An arginine projects from a helix of the MarR-family DNA-binding transcriptional regulator of Loktanella salsilacus, within a basic patch that lies beside a short glycine-isoleucine-serine loop. This surface is the target for a 64-residue minibinder. All structures and outcomes described here come from computational prediction rather than measurement, and real binding may differ.

Target sequence: MTHDLPPFDLDGFVPYLLAATAQKLSAQLAAGYQSRFGISIAEWRILVNVGYVSDASVRDIEQRVGLEKSKASRAASRLVEKGYVSKTVDLADRRLIKLALTDKGADLLRQIVPIAKDHSAALEQTLMGDHAVLQRILKQLLQAL

Starting binder: SLNYQLEEIEDIVEAGVKRGLSAREILLMFKGLSSPVSREFLFDVIREAFGEAKAEELFKEIMN

Predicted structure:
Amino acid sequence: MTHDLPPFDLDGFVPYLLAATAQKLSAQLAAGYQSRFGISIAEWRILVNVGYVSDASVRDIEQRVGLEKSKASRAASRLVEKGYVSKTVDLADRRLIKLALTDKGADLLRQIVPIAKDHSAALEQTLMGDHAVLQRILKQLLQAL
Amino acid sequence: SLNYQLEEIEDIVEAGVKRGLSAREILLMFKGLSSPVSREFLFDVIREAFGEAKAEELFKEIMN
């Protein structure tokens, strides 16, 4: 039984391509760190933002990681319980809760970041000259969206 | 052995909670899980959903 559907090029549909590609890249990277360190993709995204985004509140990090809010909150709580991240009160505004990297969290990032860099280098080799163009376009989209 | 990505473990538990399944019913879905990392993560997720005492009790009973 066929349906009378409008013409649509799903394989060329950029939102689909981005979602599918991001999922594959995230899974490939996670294969490098998840079994060794017991860190989920959600936890990795929060951890790396805590380490590399200065003065970020819990809310800022939740928005940046692109996860459903309750998943991000639970992942952050697991990182705190494992001792990789701590909650701190913002001295300028004591109602704001900030996440800070602990020494243990910094040690973990020192081990995972090289894995992430190797994954990125392999992607760059695959894309060759197109890598810089793709990176520029993705940054433009993130700023516009 | 049973292989799950950690995200899949969390999604399965969350779906079970939303459907009103007991902690026991959910944990039985993972009885064959052997990876120490995955078992530790499953414990964390069950503890978050049902509390530490329930998680400890059921893990000893079901996950050996």

In the starting model, the binder's first helix sets Leu6 and Glu7 against the target loop and its flanks, while Glu10, Asp11 and Glu14 face target Lys71, Arg74 and Arg78. The binder's third helix contributes Val37, Phe41, Arg47 and Glu48. Each mutant is made from the running best and compared with it, and all mutations are in the binder.

The first mutant changes leucine 6 to proline, glutamate 10 to aspartate and arginine 47 to methionine. Leu6 rests against target Gln34, Gly38 and Ser40, Glu10 pairs with target Arg74 and Arg78, and Arg47 pairs with target Glu81. If tested, this mutant should come out behind the starting design. It has no reliably modelled placement. Proline may distort the helix and the other changes may cost salt bridges, but their effects cannot be separated.

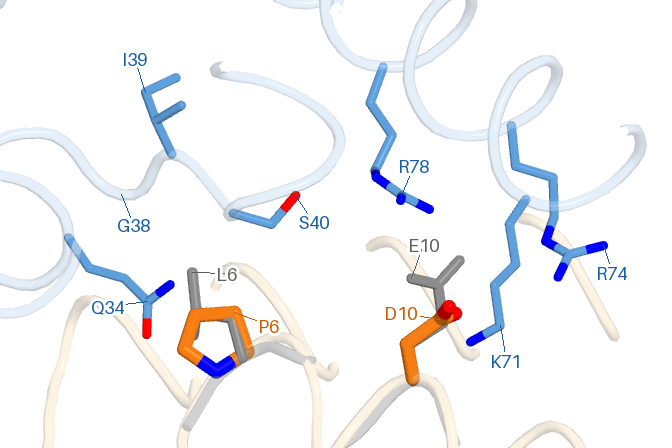
Glutamate 10 to aspartate and leucine 6 to proline, overlaid on the earlier pose, with old side chains gray, new ones orange and target residues, including Gln34, Arg74 and Arg78, blue. These views use one predicted model apiece and draw its polar contacts as dashes; the text counts only contacts that most of the models share.

The next mutant combines leucine 6 to glutamine, glutamate 10 to tryptophan and glutamate 48 to aspartate. Besides the same first-helix contacts, this alters a residue salt-bridged to target Arg78. Predicted association is disfavored relative to the running best. The binder's position is uncertain, so contacts cannot explain the result.

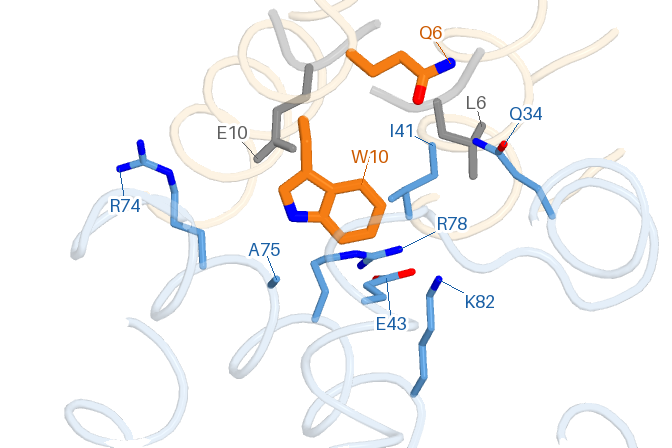
Glutamate 10 to tryptophan and leucine 6 to glutamine, with target Gln34, Arg74 and Arg78.

Glutamate 48 to glutamine, on its own, removes the charge from that partner of target Arg78. The mutation is classified as affinity-enhancing in the prediction and is carried forward. Gln48 lies against target Arg74 and Arg78, hydrogen bonding to the backbone of the former and to the latter. Binder Leu6 also gains contact with target Ile39, and binder Asp44 pairs with target Lys82. An amide can donate as well as accept hydrogen bonds, which probably suits this spot better than a carboxylate does.

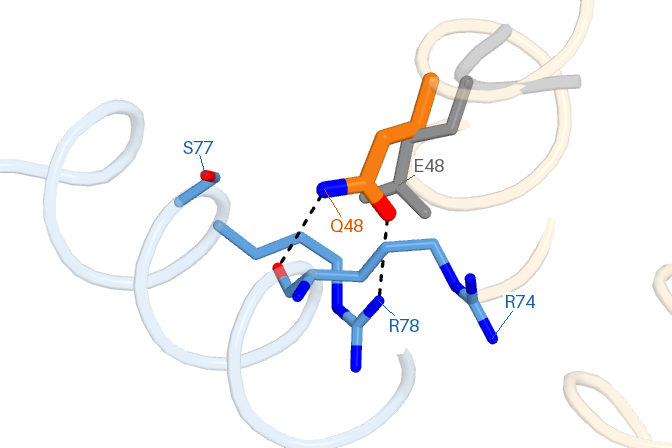
Glutamate 48 to glutamine, with target Arg74, Ser77 and Arg78.

Glutamate 10 to valine and arginine 47 to valine replace the partners of target Arg74 and Arg78 and of target Glu81, respectively. In the model, the pair appears highly detrimental to binding. No dependable complex emerges, plausibly because valine cannot form the salt bridges that either helix made from these positions.

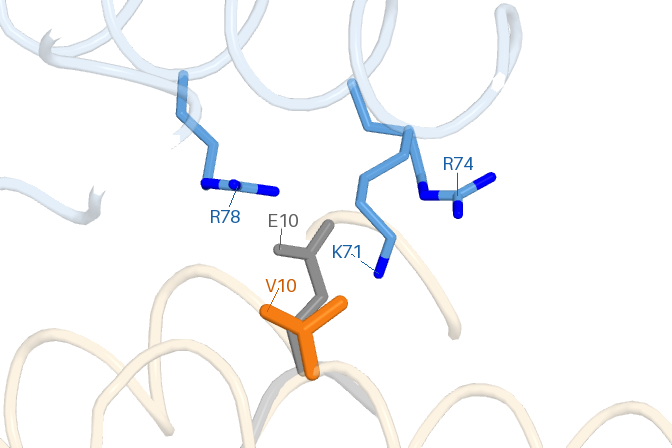
Glutamate 10 to valine, overlaid on the earlier pose, with target Lys71, Arg74 and Arg78.

Glutamate 7 to aspartate is combined with valine 37 to isoleucine and serine 38 to alanine. Glu7 hydrogen bonds to target Gln34 and the Ile41 backbone, Val37 touches target Ser35, and Ser38 has no consistent partner. The combination is predicted to weaken binding greatly. The binder cannot be placed with confidence, and no single mutation can be blamed.

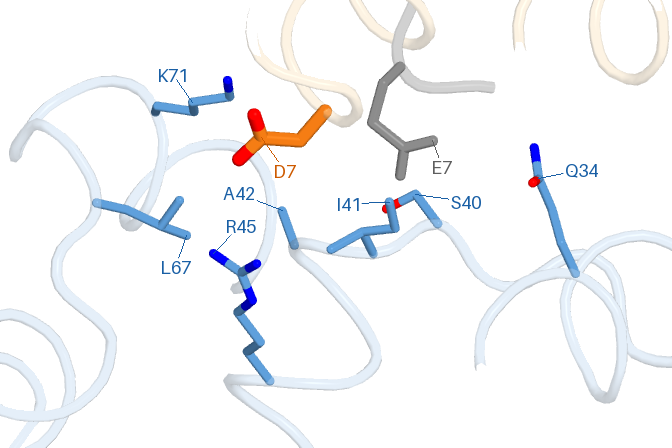
Glutamate 7 to aspartate, with target Gln34, Ser40, Ile41 and Ala42.

Valine 45 to tryptophan enlarges a third-helix residue that only grazes target Arg78. In our calculations, it is predicted to weaken binding. The resulting arrangement is uncertain, though the bulky indole may simply lack room beside the target helix.

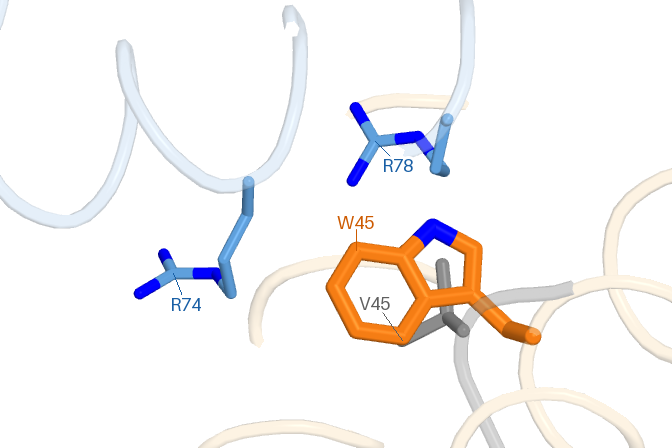
Valine 45 to tryptophan, with target Arg74 and Arg78.

Glutamate 7 to aspartate is next paired with alanine 49 to isoleucine. Glu7 sits against target Ser40 and Ile41, whereas Ala49 makes no lasting contact. If tested, this mutant should come out far ahead of the running best, and both mutations are kept. Asp7 retains the hydrogen bonds to target Gln34 and the Ile41 backbone and recovers one to the Ala42 backbone that the starting design had. Ile49 brushes target Arg74, and the binder's Leu6 backbone bonds to target Gln34, although binder Asp44 loses its salt bridge.

The shorter acid may fit more snugly against the backbone amides at the start of the target helix. However, the same aspartate occurs in an earlier mutant that fares poorly, so the accompanying mutations matter and the gain belongs to the pair.

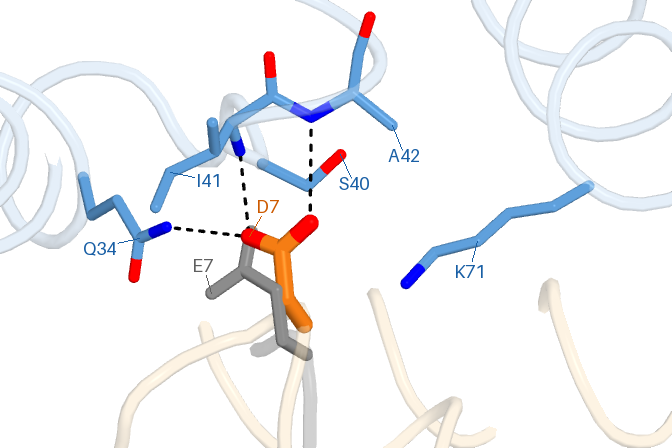
Glutamate 7 to aspartate, with target Gln34, Ser40, Ile41, Ala42 and Lys71.

Leucine 6 to glutamine puts a polar group where the binder meets target Gln34, Gly38, Ile39 and Ser40. Computed association is strongly disfavored relative to the running best. Gln6 keeps the same neighbors, but binder Asp7 loses its bond to target Ala42 while gaining a backbone bond to Gln34, and binder Glu10 loses its salt bridge to target Arg74. Burying an amide against the loop is probably costly and may unsettle nearby contacts.

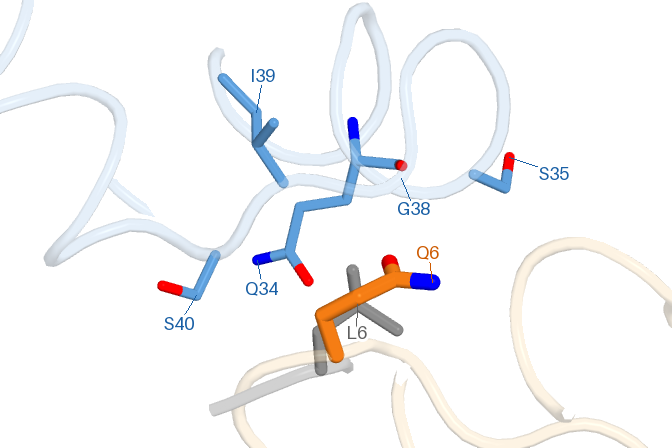
Leucine 6 to glutamine, with target Gln34, Ser35, Gly38, Ile39 and Ser40.

Leucine 6 to phenylalanine presents an aromatic ring to the same loop. Its predicted classification is affinity-reducing. Phe6 preserves the leucine's contacts, but binder Asp7 loses its hydrogen bond to target Gln34, while binder Glu14 gains one to target Ser70. The penalty is smaller than with glutamine, suggesting that the site prefers a nonpolar group but is also sensitive to shape.

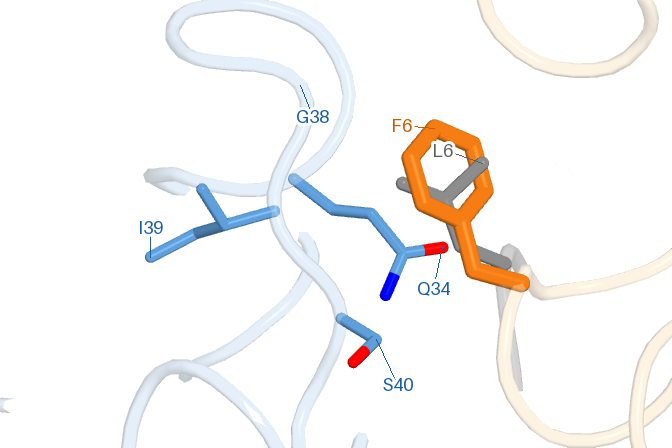
Leucine 6 to phenylalanine, with target Gln34, Gly38, Ile39 and Ser40.

Arginine 47 to tyrosine changes only the partner of target Glu81. It appears detrimental to modelled binding. Tyr47 finds no stable contact, so the missing salt bridge is the likely cause.

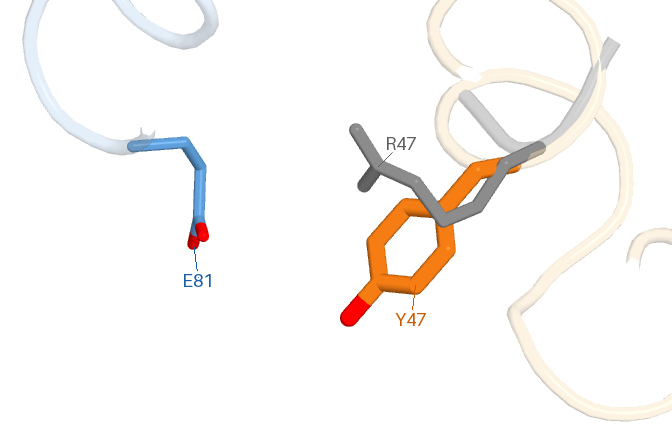
Arginine 47 to tyrosine, with target Glu81.

Leucine 6 to tyrosine and glutamate 10 to glutamine alter both the loop contact and the acid that touches target Lys71 and pairs with Arg74 and Arg78. Together they are expected to weaken binding substantially. The model settles on no clear arrangement. Added bulk at the loop and lost charge at the basic patch could each contribute.

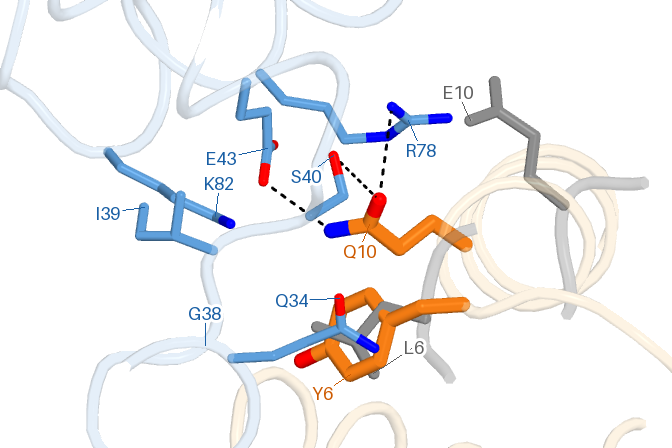
Leucine 6 to tyrosine and glutamate 10 to glutamine, with target Gln34, Ser40 and Arg78.

Aspartate 7 to phenylalanine replaces the residue bonded to target Gln34 and the backbone of Ile41 and Ala42. Our calculations predict much weaker binding. Phe7 keeps only a contact with target Ile41, presumably because a hydrocarbon ring cannot stand in for the carboxylate as a hydrogen-bond acceptor.

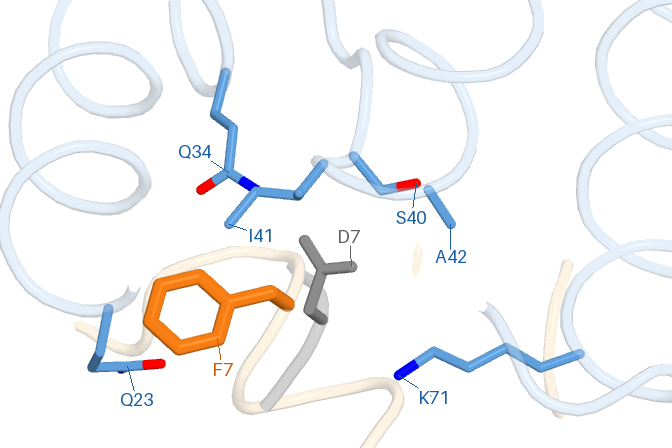
Aspartate 7 to phenylalanine, with target Gln34, Ser40, Ile41 and Ala42.

Glutamine 48 to tyrosine exchanges the amide that bonds to target Arg78 and the Arg74 backbone for a phenol. In a test, this mutant would be expected to fall far behind the running best. Tyr48 leans on target Arg74 and Ser77 but loses the hydrogen bonds and the contact with Arg78. The long, rigid ring probably cannot bring its hydroxyl to where the amide sits.

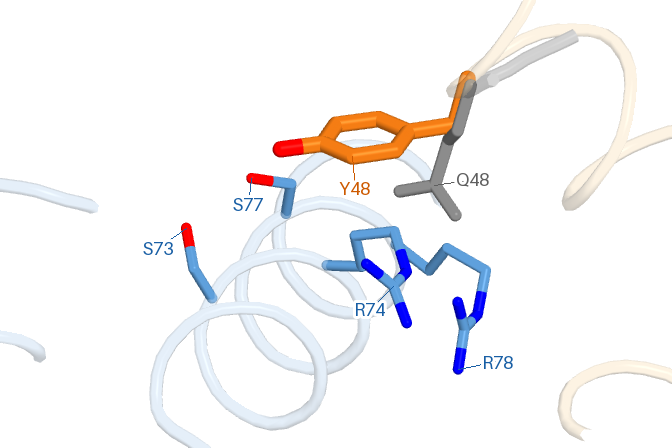
Glutamine 48 to tyrosine, with target Ser73, Arg74, Ser77 and Arg78.

Another mutant carries leucine 2 to lysine, glutamine 5 to asparagine and isoleucine 49 to methionine. In the binder's N-terminal loop, Leu2 has no regular partner and Gln5 skims target Ala27, Gln34 and Ile41, while Ile49 lightly touches target Arg74. Predicted association is on par with the running best, which is retained. Lys2 stays unengaged, Asn5 skims only target Gln34, and Met49 lies more fully against target Arg74. These peripheral positions may be tolerant, or small effects may cancel.

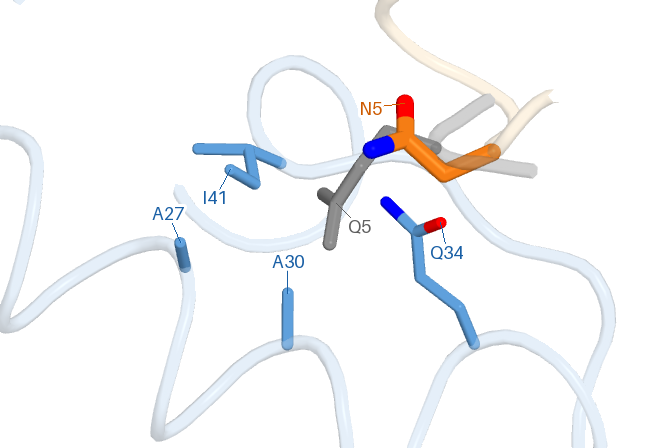
Glutamine 5 to asparagine, with target Ala27, Ala30, Gln34 and Ile41.

Glutamine 48 to valine substitutes a small nonpolar group for the amide bonded to target Arg74 and Arg78. The computed classification is affinity-reducing. Val48 contacts target Arg74, Ser77 and Arg78 without hydrogen bonding, and binder Glu10 loses its salt bridge to Arg74. New contacts from binder Asp44 to target Lys82 and binder Val45 to target Arg78 apparently do not compensate, again pointing to the value of the amide.

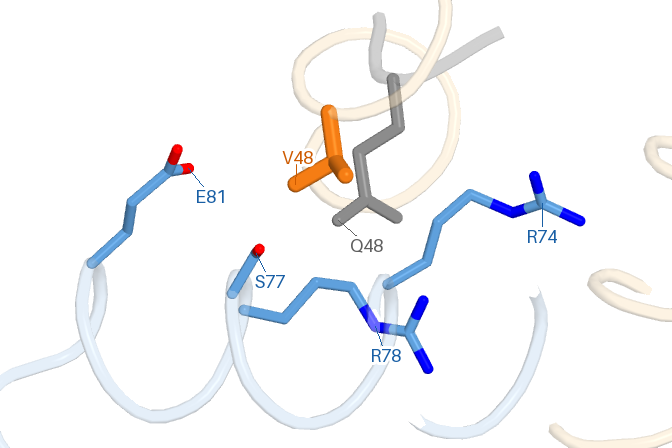
Glutamine 48 to valine, with target Arg74, Ser77, Arg78 and Glu81.

Leucine 2 to alanine, glutamine 5 to methionine and glutamate 14 to threonine are made together. Leu2 is unengaged, Gln5 has its faint contacts with target Ala27, Gln34 and Ile41, and Glu14 forms a salt bridge with target Arg74. The set appears beneficial to predicted binding and is carried forward. Ala2 remains free, Met5 lightly touches target Ala27, Ala30, Gln34 and Ile41, and Thr14 just reaches target Arg74. Methionine may suit that largely nonpolar patch, but the contacts do not clearly explain a gain that comes despite a lost salt bridge.

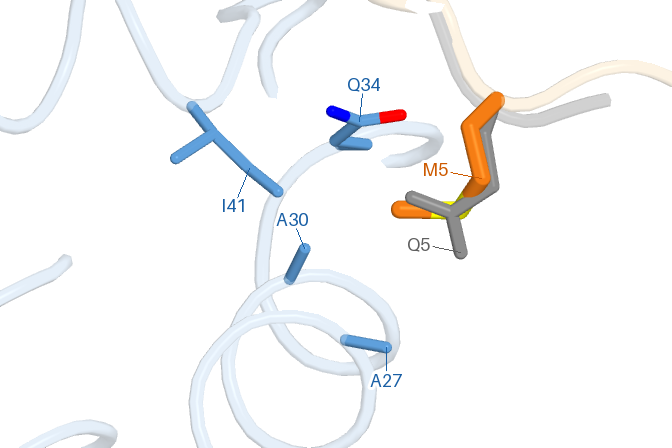
Glutamine 5 to methionine, with target Ala27, Ala30, Gln34 and Ile41.

Threonine 14 to glutamine and phenylalanine 41 to arginine change a marginal neighbor of target Arg74 and a ring resting on target Ser40 and Arg78. The pair is predicted to weaken binding sharply. No trustworthy placement results. An arginine could be repelled by target Arg78, although its effect is not isolated.

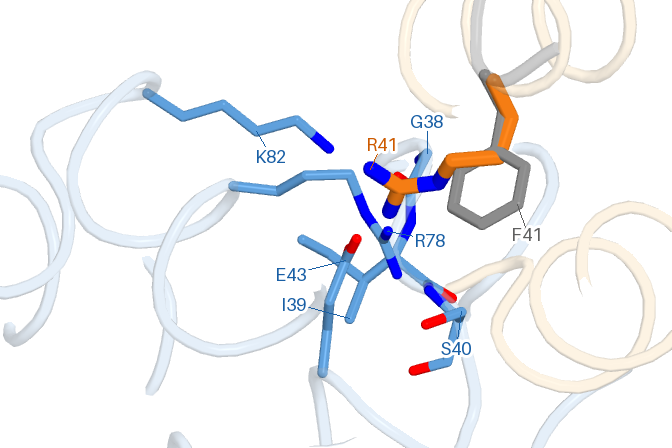
Phenylalanine 41 to arginine, overlaid on the earlier pose, with target Ser40, Glu43 and Arg78.

Valine 37 to glutamine lengthens the side chain that touches target Ser35. In our calculations, it is predicted to weaken binding. Gln37 adds a hydrogen bond to the target's Ser35 backbone and a contact with Gly38, so the contacts alone do not account for the loss. Removing water from the amide may cost more than the bond returns.

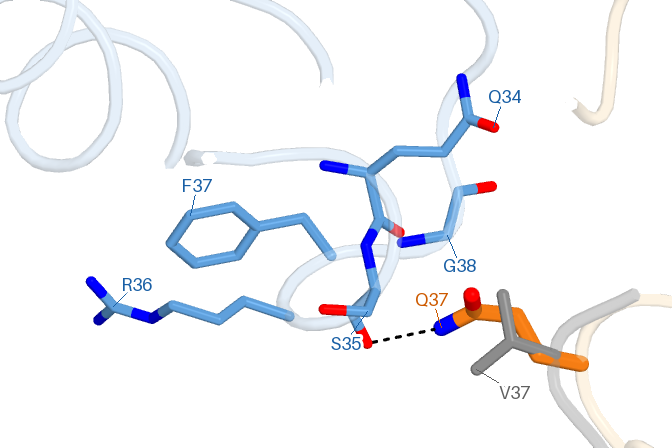
Valine 37 to glutamine, with target Gln34, Ser35 and Gly38.

Leucine 6 to tyrosine and aspartate 7 to isoleucine replace the residue covering the target loop and its neighbor, which bonds to target Gln34, Ile41 and Ala42 and now also pairs with target Lys71. If tested, this mutant should come out far behind the running best. Its binding geometry is unresolved, but the result agrees with the separate aromatic substitution at position 6 and loss of the carboxylate at position 7.

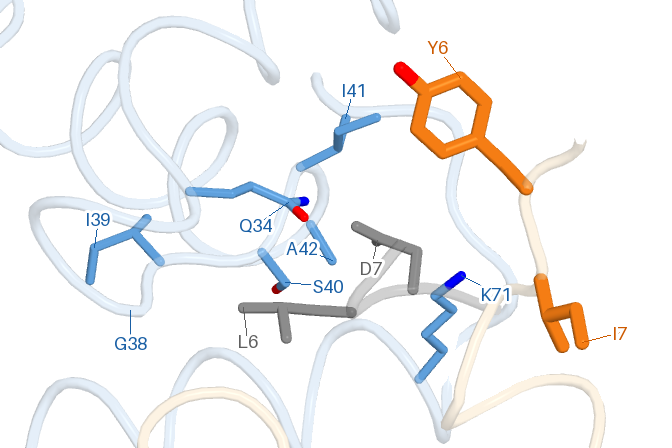
Aspartate 7 to isoleucine and leucine 6 to tyrosine, overlaid on the earlier pose, with target Gln34, Ser40, Ile41 and Ala42.

The best design overall carries leucine 2 to alanine, glutamine 5 to methionine, glutamate 7 to aspartate, glutamate 14 to threonine, glutamate 48 to glutamine and alanine 49 to isoleucine. It is predicted to bind far better than the starting design, and its interface is modelled with confidence.

Final binder: SANYMLDEIEDIVTAGVKRGLSAREILLMFKGLSSPVSREFLFDVIRQIFGEAKAEELFKEIMN

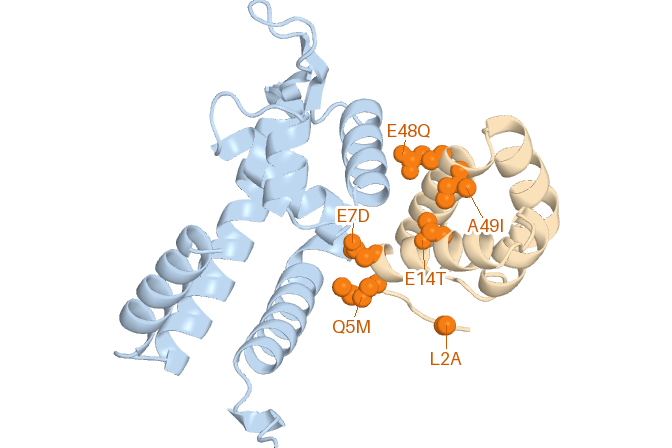
The final complex, with the target pale blue, the binder pale orange and side chains that differ from the start as orange spheres.

The predictions favor a binder that holds the target loop and the basic helix together. At the loop, they favor leucine at binder position 6 and an acid at position 7, aspartate in the best design, to accept hydrogen bonds from the backbone of target Ile41 and Ala42. At the basic helix, the favored design keeps binder Glu10 and Asp11 opposite target Lys71, Arg74 and Arg78, and binder Arg47 opposite target Glu81, though of these only Arg47 is varied alone. Charge matching is not a universal guide, since position 48 does better with glutamine's neutral amide than with glutamate. Binder Val37 and Phe41 supply nonpolar contacts alongside the loop.

The predictions argue against glutamine or an aromatic ring at position 6, a hydrophobic residue at 7, glutamine at 37, tryptophan at 45, tyrosine at 47, and tyrosine or valine at 48. More tentatively, because the evidence comes from combined mutations, they also disfavor replacing the binder's Glu10 or putting a positive charge at its position 41.